# Varying a minibinder against a nucleotidyltransferase domain

A tyrosine stands on a helix of the target, among hydrophobic side chains bordered by acidic ones. This patch belongs to a polymerase beta nucleotidyltransferase domain-containing protein from Bacillota, and a helical minibinder of 94 residues is modelled against it.

Target sequence: MEQAIISINEIKTKLFPIFENAPVYRAILFGSYAKGNPTNISDIDILIDSKGELLNIDFYGVLEDITTQLGKCVDLFEITELKNNSAMQSVIEQEGIVLYDRQR

Starting binder: SVLSERVKRIVRRFMDYIVRRVKKLSEDKEFVEAVKEVAEKIKESIEIDDKEEAREALEKHFEKLIAKAAQLSELLYRKAKRLFETVMFEIAKQ

This is the structural model for those sequences.
């Protein structure tokens, strides 16, 4: 059974308390959702910057929380996983949409 | 059991994820089936009740999964390795 496509505003709203309560400093949406052409089976691609504070099981805890809240398949990346991947870094810079940014 | 239900759930979800990603990245049906087989072995191994037996089985099968992930993507390699290290740490805590 195909699931409904979730809007970017709904993603921001649903995920805010998760990011606020975890050591997540910035979260960026990319991929098909960021490009505006998702299908109902598209993964939601999210990059987080945790400054190395989201370790081990806690990373998977955040992934579980996000997945449960959105009811969608989520592909979660931590910013250090993109080190030396200039193609992916370029994609993020060109199409990334900021979901969360812990400023001040 | 040696691993908590939370850790087992995380492993099962990752096995489903990596099989799905491998299917997207590879047209080699034999390679895809080999990854599926390793993923199933890992799912079986997290259910082993003996600590040392579980550790040995998981090390064996994760090593294969990591090598296969590395053939397709540096990102998949890093994700598989991160999960392996997390699982080994959780076993060691028991």
């Amino acid at each position: 059974m195909e699931q409904a496509i979730i809007s970017i505003n709904e993603i921001k709203t649903k995920l805010f308390p998760i990011f606020e309560n975890a050591p997540v400093y910035r979260a960026i949406l990319f991929g098909s959702y960021a490009k505006g052409n998702p299908t109902n089976i598209s993964d939601i691609d999210i990059l987080i910057d945790s400054k190395g504070e989201l370790l081990n099981i806690d990373f998977y805890g955040v992934l579980e929380d996000i997945t449960t809240q959105l009811g969608k398949c989520v592909d979660l990346f931590e910013i250090t996983e993109l080190k030396n991947n200039s193609a992916m870094q370029s994609v993020i810079e060109q199409e990334g949409i900021v979901l969360y940014d812990r400023q001040r | 059991s040696v691993l908590s239900e939370r850790v087992k759930r995380i492993v099962r979800r990752f096995m489903d994820y990596i099989v799905r990603r491998v299917k997207k990245l590879s047209e080699d049906k034999e390679f895809v089936e080999a990854v599926k087989e390793v993923a199933e072995k890992i799912k079986e191994s997290i259910e082993i009740d003996d600590k040392e037996e579980a550790r040995e089985a998981l090390e064996k099968h994760f090593e294969k999964l990591i090598a296969k992930a590395a053939q397709l993507s540096e990102l998949l390699y890093r994700k598989a390795k991160r999960l392996f290290e997390t699982v080994m740490f959780e076993i060691a805590k028991q």

The tyrosine is the target's Y60, and the binder approaches its surroundings with helices 1 and 4. All structures here are computed, and each outcome reflects a model's rating of the predicted interface, with nothing measured. Each candidate makes one edit to the baseline, meaning the best binder so far.

Candidate 1. L75R puts arginine in place of a helix 4 leucine that rests against the target's F77 and E81. Predicted affinity is lower. The candidate cannot be placed reliably, so its contacts are unknown, but a charged group probably suits the F77 ring less well than leucine does.

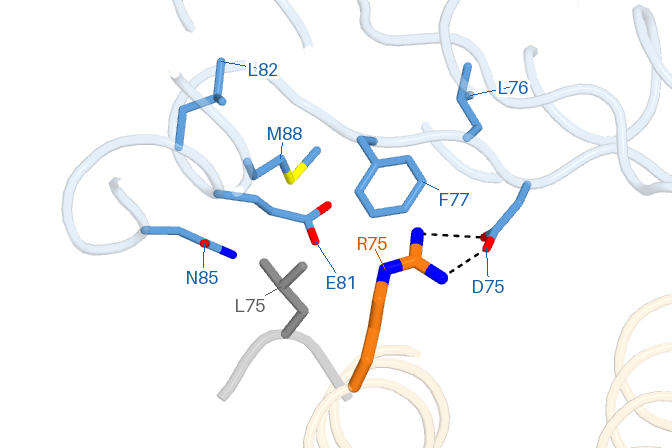
L75R beside target F77, E81 and M88, with the old side chain gray, the new one orange and target residues blue. These views use one predicted model apiece and draw its polar contacts as dashes; the text follows the consensus of the predictions, so the two can differ.

Candidate 2. R9Y replaces a helix 1 arginine that forms a salt bridge, a pairing of opposite charges, with target E64. The edit is predicted to weaken binding greatly. No dependable pose emerges. Tyrosine cannot supply the positive charge, which may account for some of the loss.

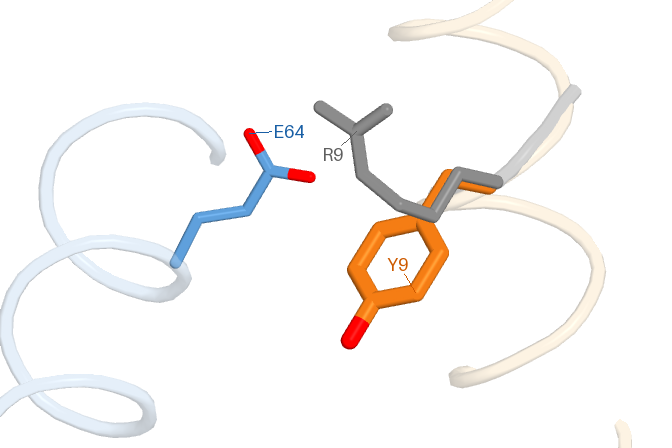
R9Y near target E64, with the variant laid onto the earlier design's pose.

Candidate 3. R82T changes a helix 4 arginine that lies against target F59 and Y60 and pairs with E81. This candidate is expected to be a much weaker binder. Its placement is uncertain, but threonine is presumably too short to span the rings, and it has no charge to offer E81.

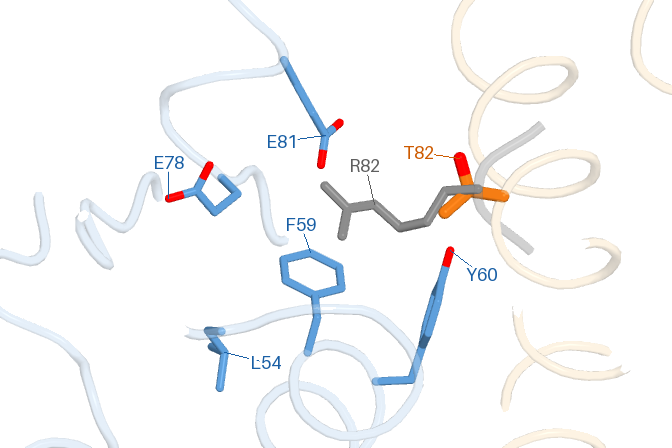
R82T with target F59, Y60 and E81.

Candidate 4. R78I exchanges a helix 4 arginine that hydrogen-bonds to the target backbone at E81 and K83. Predicted affinity is higher, and this becomes the baseline. Isoleucine settles against target F77 and E81, suggesting that nonpolar packing suits this spot. Binder R82 gains a hydrogen bond to the target's L76 backbone and binder F89 meets target N56, while helix 1 gives up contacts with target I57, E64 and D75.

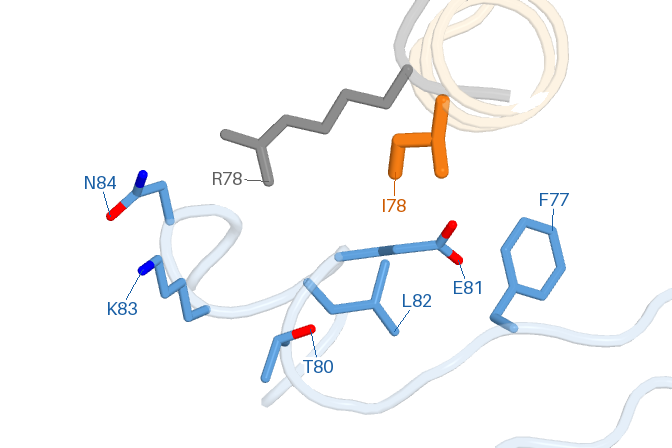
R78I with target F77, E81 and K83.

Candidate 5. R13T shortens a helix 1 arginine that pairs with target E64 in the starting design but has no stable partner in the baseline. It underperforms badly in silico. Threonine touches E64, while binder I78 and F89 lose their contacts with target F77 and N56. Removing charge near E64 may shift the whole binder, though the contacts leave the size of the loss unexplained.

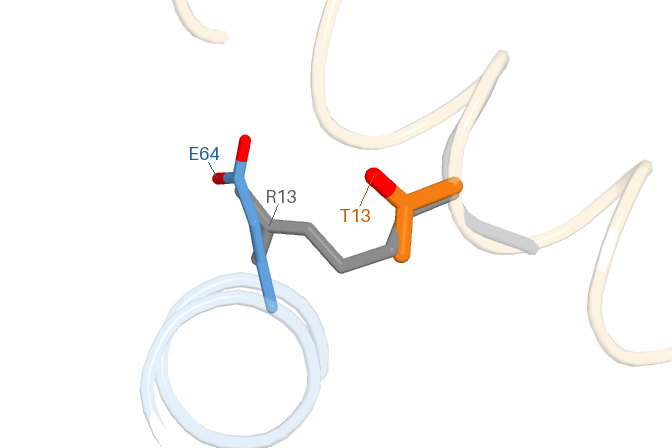
R13T near target E64, with the old binder laid onto the new pose.

Candidate 6. F89E puts an acid where a phenylalanine, late in helix 4, leans on target N56. The edit is predicted to be harmful. Glutamate hydrogen-bonds to N56, but binder R82 loses its bond to the target's L76 backbone. A new hydrogen bond, which must compete with water, may be poor compensation for a broad ring.

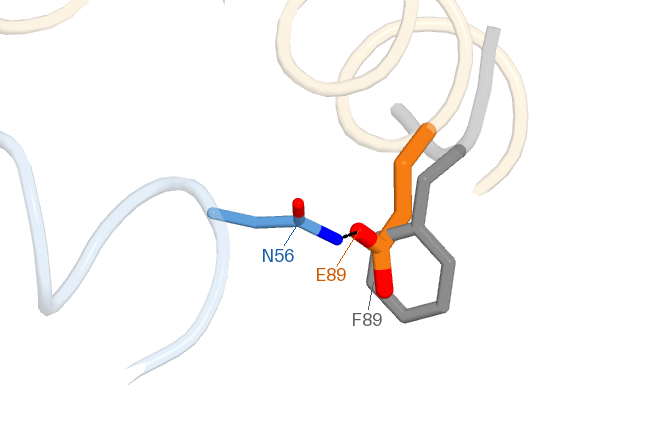
F89E beside target N56.

Candidate 7. R82K substitutes lysine for the arginine contacting target F59, Y60, E81 and the L76 backbone. Predicted affinity is about the same, and the baseline stays. Lysine keeps the F59 contact and the E81 salt bridge without engaging Y60 or L76. Set beside threonine, this suggests that length and positive charge are the important features.

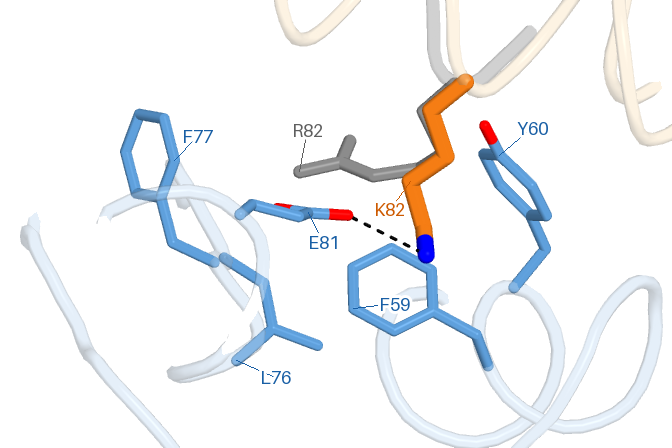
R82K with target F59, Y60, L76 and E81.

Candidate 8. Y17F removes the hydroxyl from a helix 1 tyrosine that only grazes target D75. The edit is predicted to be harmless, without a gain, and is not kept. Phenylalanine makes similarly faint contact, so the hydroxyl seems to contribute little.

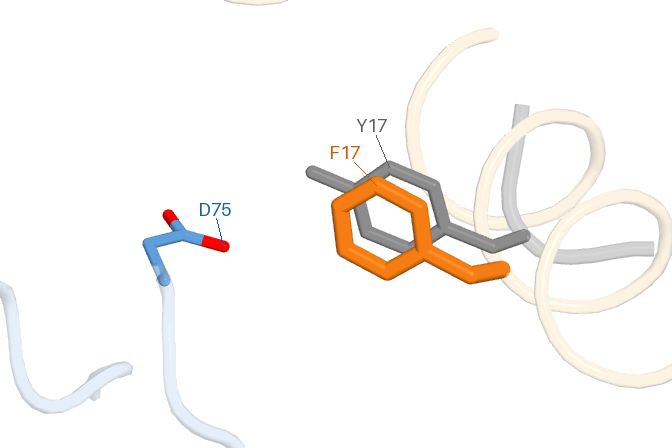
Y17F beside target D75.

Candidate 9. F89M trades the ring lying against target N56 for a flexible, nonpolar chain. A weaker binder is expected. Methionine hardly reaches N56. Together with the glutamate result, this suggests that the ring's flat shape matters and that hydrophobicity alone cannot replace it.

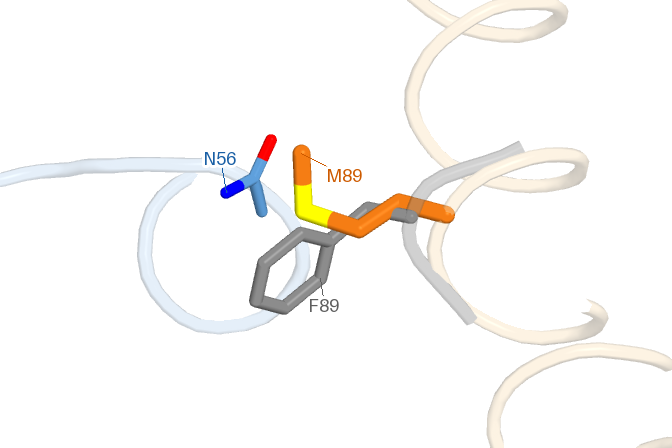
F89M beside target N56.

Candidate 10. T86H introduces histidine where a helix 4 threonine nestles against target N56 and Y60. Predicted affinity is far lower. The complex has no trustworthy pose to inspect, but a plausible reading is that the larger ring crowds a place where the helix runs close to the target.

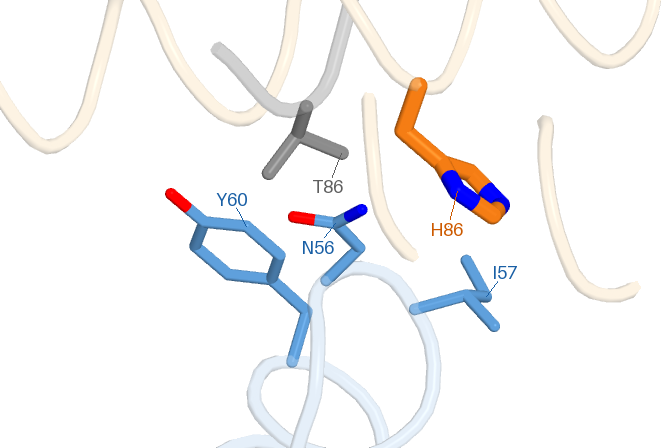
T86H with target N56, I57 and Y60.

Candidate 11. R82V places valine at the arginine that reaches target F59, Y60, L76 and E81. The edit is predicted to be very harmful, and no reliable arrangement is found. Like threonine, valine is short, branched and uncharged, so it probably cannot serve both the aromatic patch and the acid.

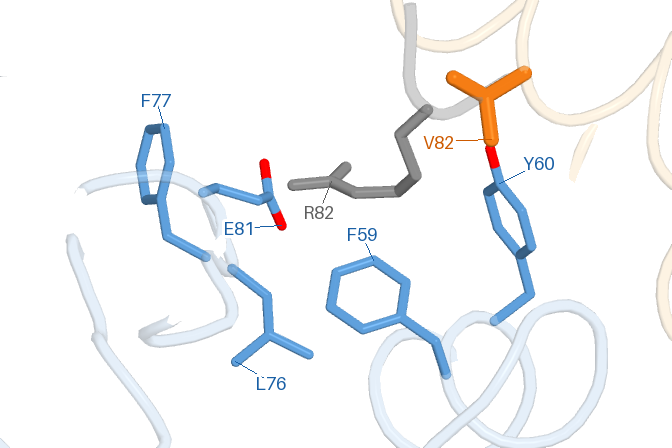
R82V with target F59, Y60, L76 and E81.

Candidate 12. I78L swaps the isoleucine against target F77 and E81 for its isomer. The candidate underperforms in silico. Leucine retains F77 but loses E81, and binder R82 no longer bonds to the target's L76 backbone. Since the two side chains are equal in size, the position of the branch likely decides the fit.

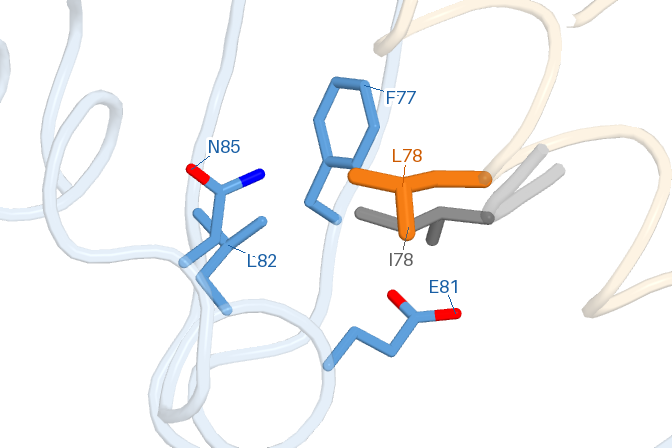
I78L with target F77 and E81.

Candidate 13. Y17S puts a small serine in place of the tyrosine that brushes target D75. The edit is predicted to strengthen binding and joins R78I in the baseline. Serine has no lasting target contact, but the backbone of binder L83 gains a hydrogen bond to target Y60. Because phenylalanine changes little here, shedding the ring may be what lets the binder seat better.

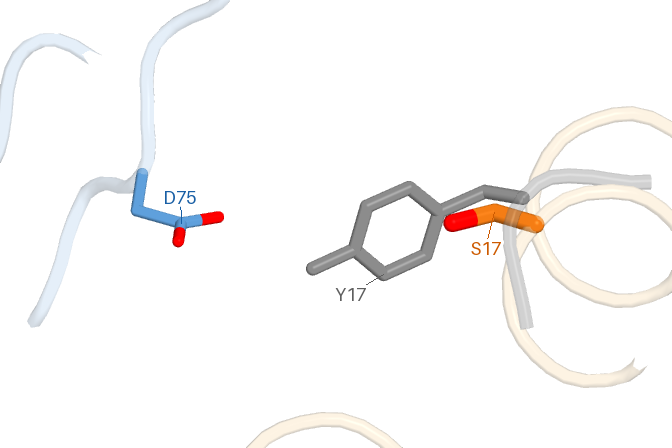
Y17S near target D75.

Candidate 14. E74D shortens a helix 4 glutamate that sits against target N85. Predicted affinity is essentially unchanged, so glutamate stays. Aspartate hydrogen-bonds to N85, apparently an even trade at this polar loop residue.

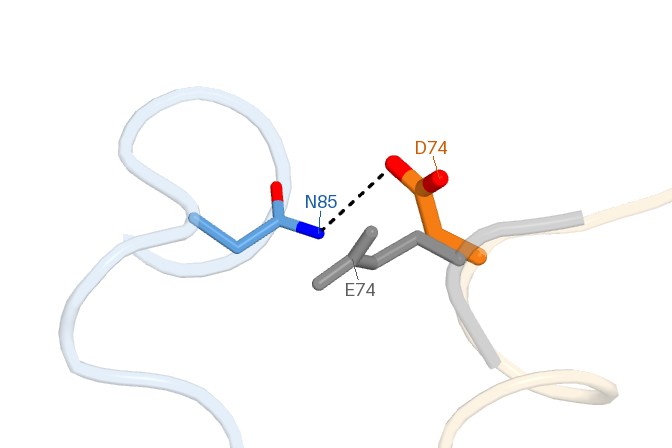
E74D beside target N85.

Candidate 15. R82G removes the side chain that engages target F59, Y60, L76 and E81. Binding is predicted to weaken sharply. Glycine only skims Y60, and new helix 1 contacts with target I57 and E64 do not make up the difference. Lost reach and charge are again the likely cause, and glycine may also destabilize the helix.

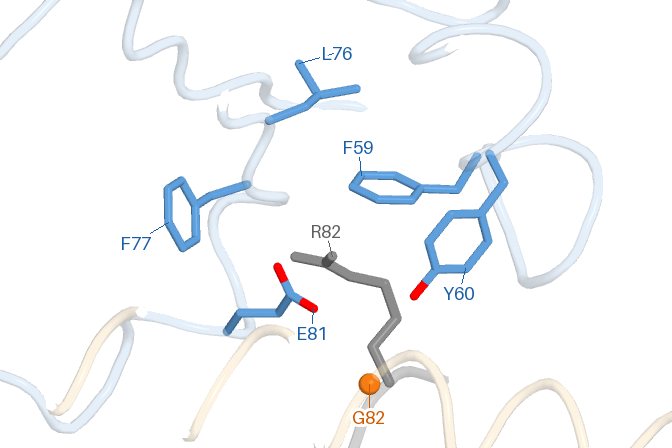
R82G with target F59, Y60, L76 and E81.

Candidate 16. F14Q replaces a helix 1 phenylalanine that has no consistent contact with the target. It outperforms the baseline in silico and is carried forward. Glutamine lies against target Y60, and binder R21 gains salt bridges to target D45 and D75, although binder K79 leaves target F77. The benefit may come from both the direct contact and the better pairing farther along helix 1.

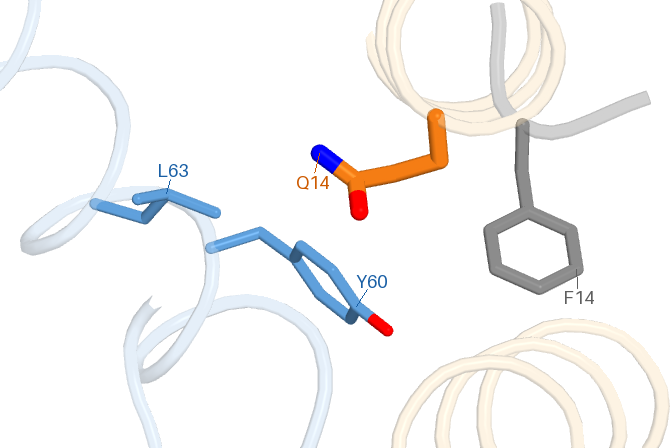
F14Q with target Y60 and L63.

Candidate 17. E74Q neutralizes the glutamate, which now hydrogen-bonds to target N85 and touches both N85 and M88. The edit is predicted to be neutral and is left out. Glutamine preserves the N85 interactions but not the M88 contact, suggesting that negative charge is dispensable here.

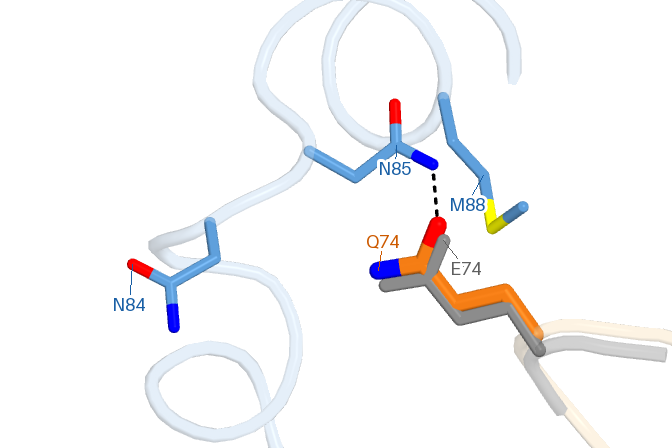
E74Q with target N84, N85 and M88.

Candidate 18. I10Y enlarges a helix 1 isoleucine that rests on target Y60. The candidate roughly ties in silico, and the baseline holds. Tyrosine contacts target I57, Y60 and E64 and hydrogen-bonds to E64, while binder T86 loses target I57. The gains and the loss may cancel, so a busier interface need not be a better one.

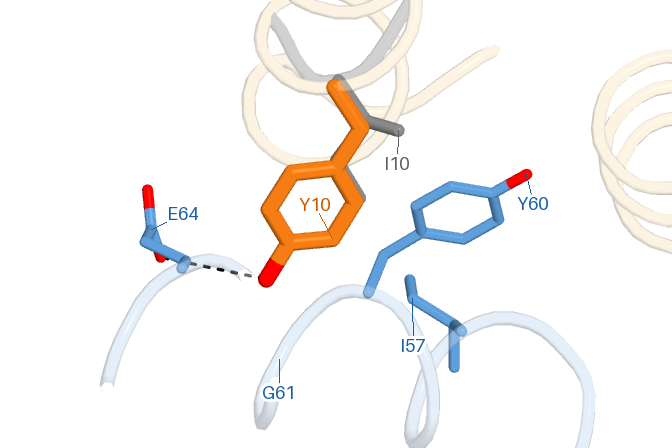
I10Y with target I57, Y60 and E64.

Candidate 19. I10N puts a small polar amide in place of the same isoleucine on target Y60. Predicted affinity stays about level, and isoleucine is retained. Asparagine touches target Y60 and E64, and binder T86 again loses target I57. This position appears tolerant of both size and polarity.

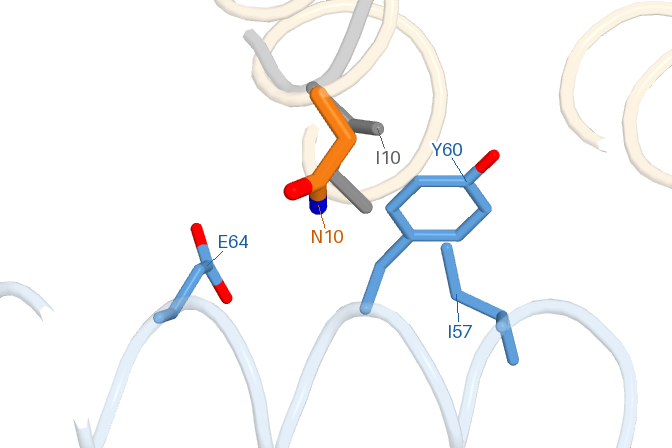
I10N with target I57, Y60 and E64.

The best design overall is candidate 16, which carries R78I, Y17S and F14Q. Its interface is modelled with confidence, and its predicted affinity is far higher than that of the start.

Final binder: SVLSERVKRIVRRQMDSIVRRVKKLSEDKEFVEAVKEVAEKIKESIEIDDKEEAREALEKHFEKLIAKAAQLSELLYIKAKRLFETVMFEIAKQ

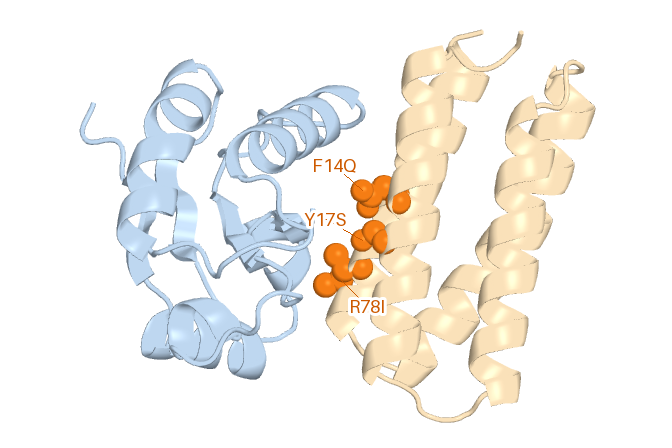
The final complex, with the target pale blue, the binder pale orange and the side chains that differ from the start as orange spheres.

On binder helix 4, the predictions favor a long, positive side chain at 82, either arginine or lysine, reaching target F59 and E81. They favor leucine at 75 and isoleucine at 78 against target F77, a compact threonine at 86 beside target Y60, and phenylalanine at 89 against target N56.

On helix 1, they favor arginines at 9 and 13 facing target E64, glutamine at 14 beside target Y60, and a small serine at 17. Binder R21, K24 and K79 also pair with the acidic patch of target D43, D45 and D75, although no candidate tests them. Binder positions 10 and 74 accept the alternatives tried. The changes to avoid, by these predictions, are short uncharged residues at 82, loss of the arginines facing E64, arginine at 75, leucine or arginine at 78, a bulky histidine at 86, and loss of the ring at 89.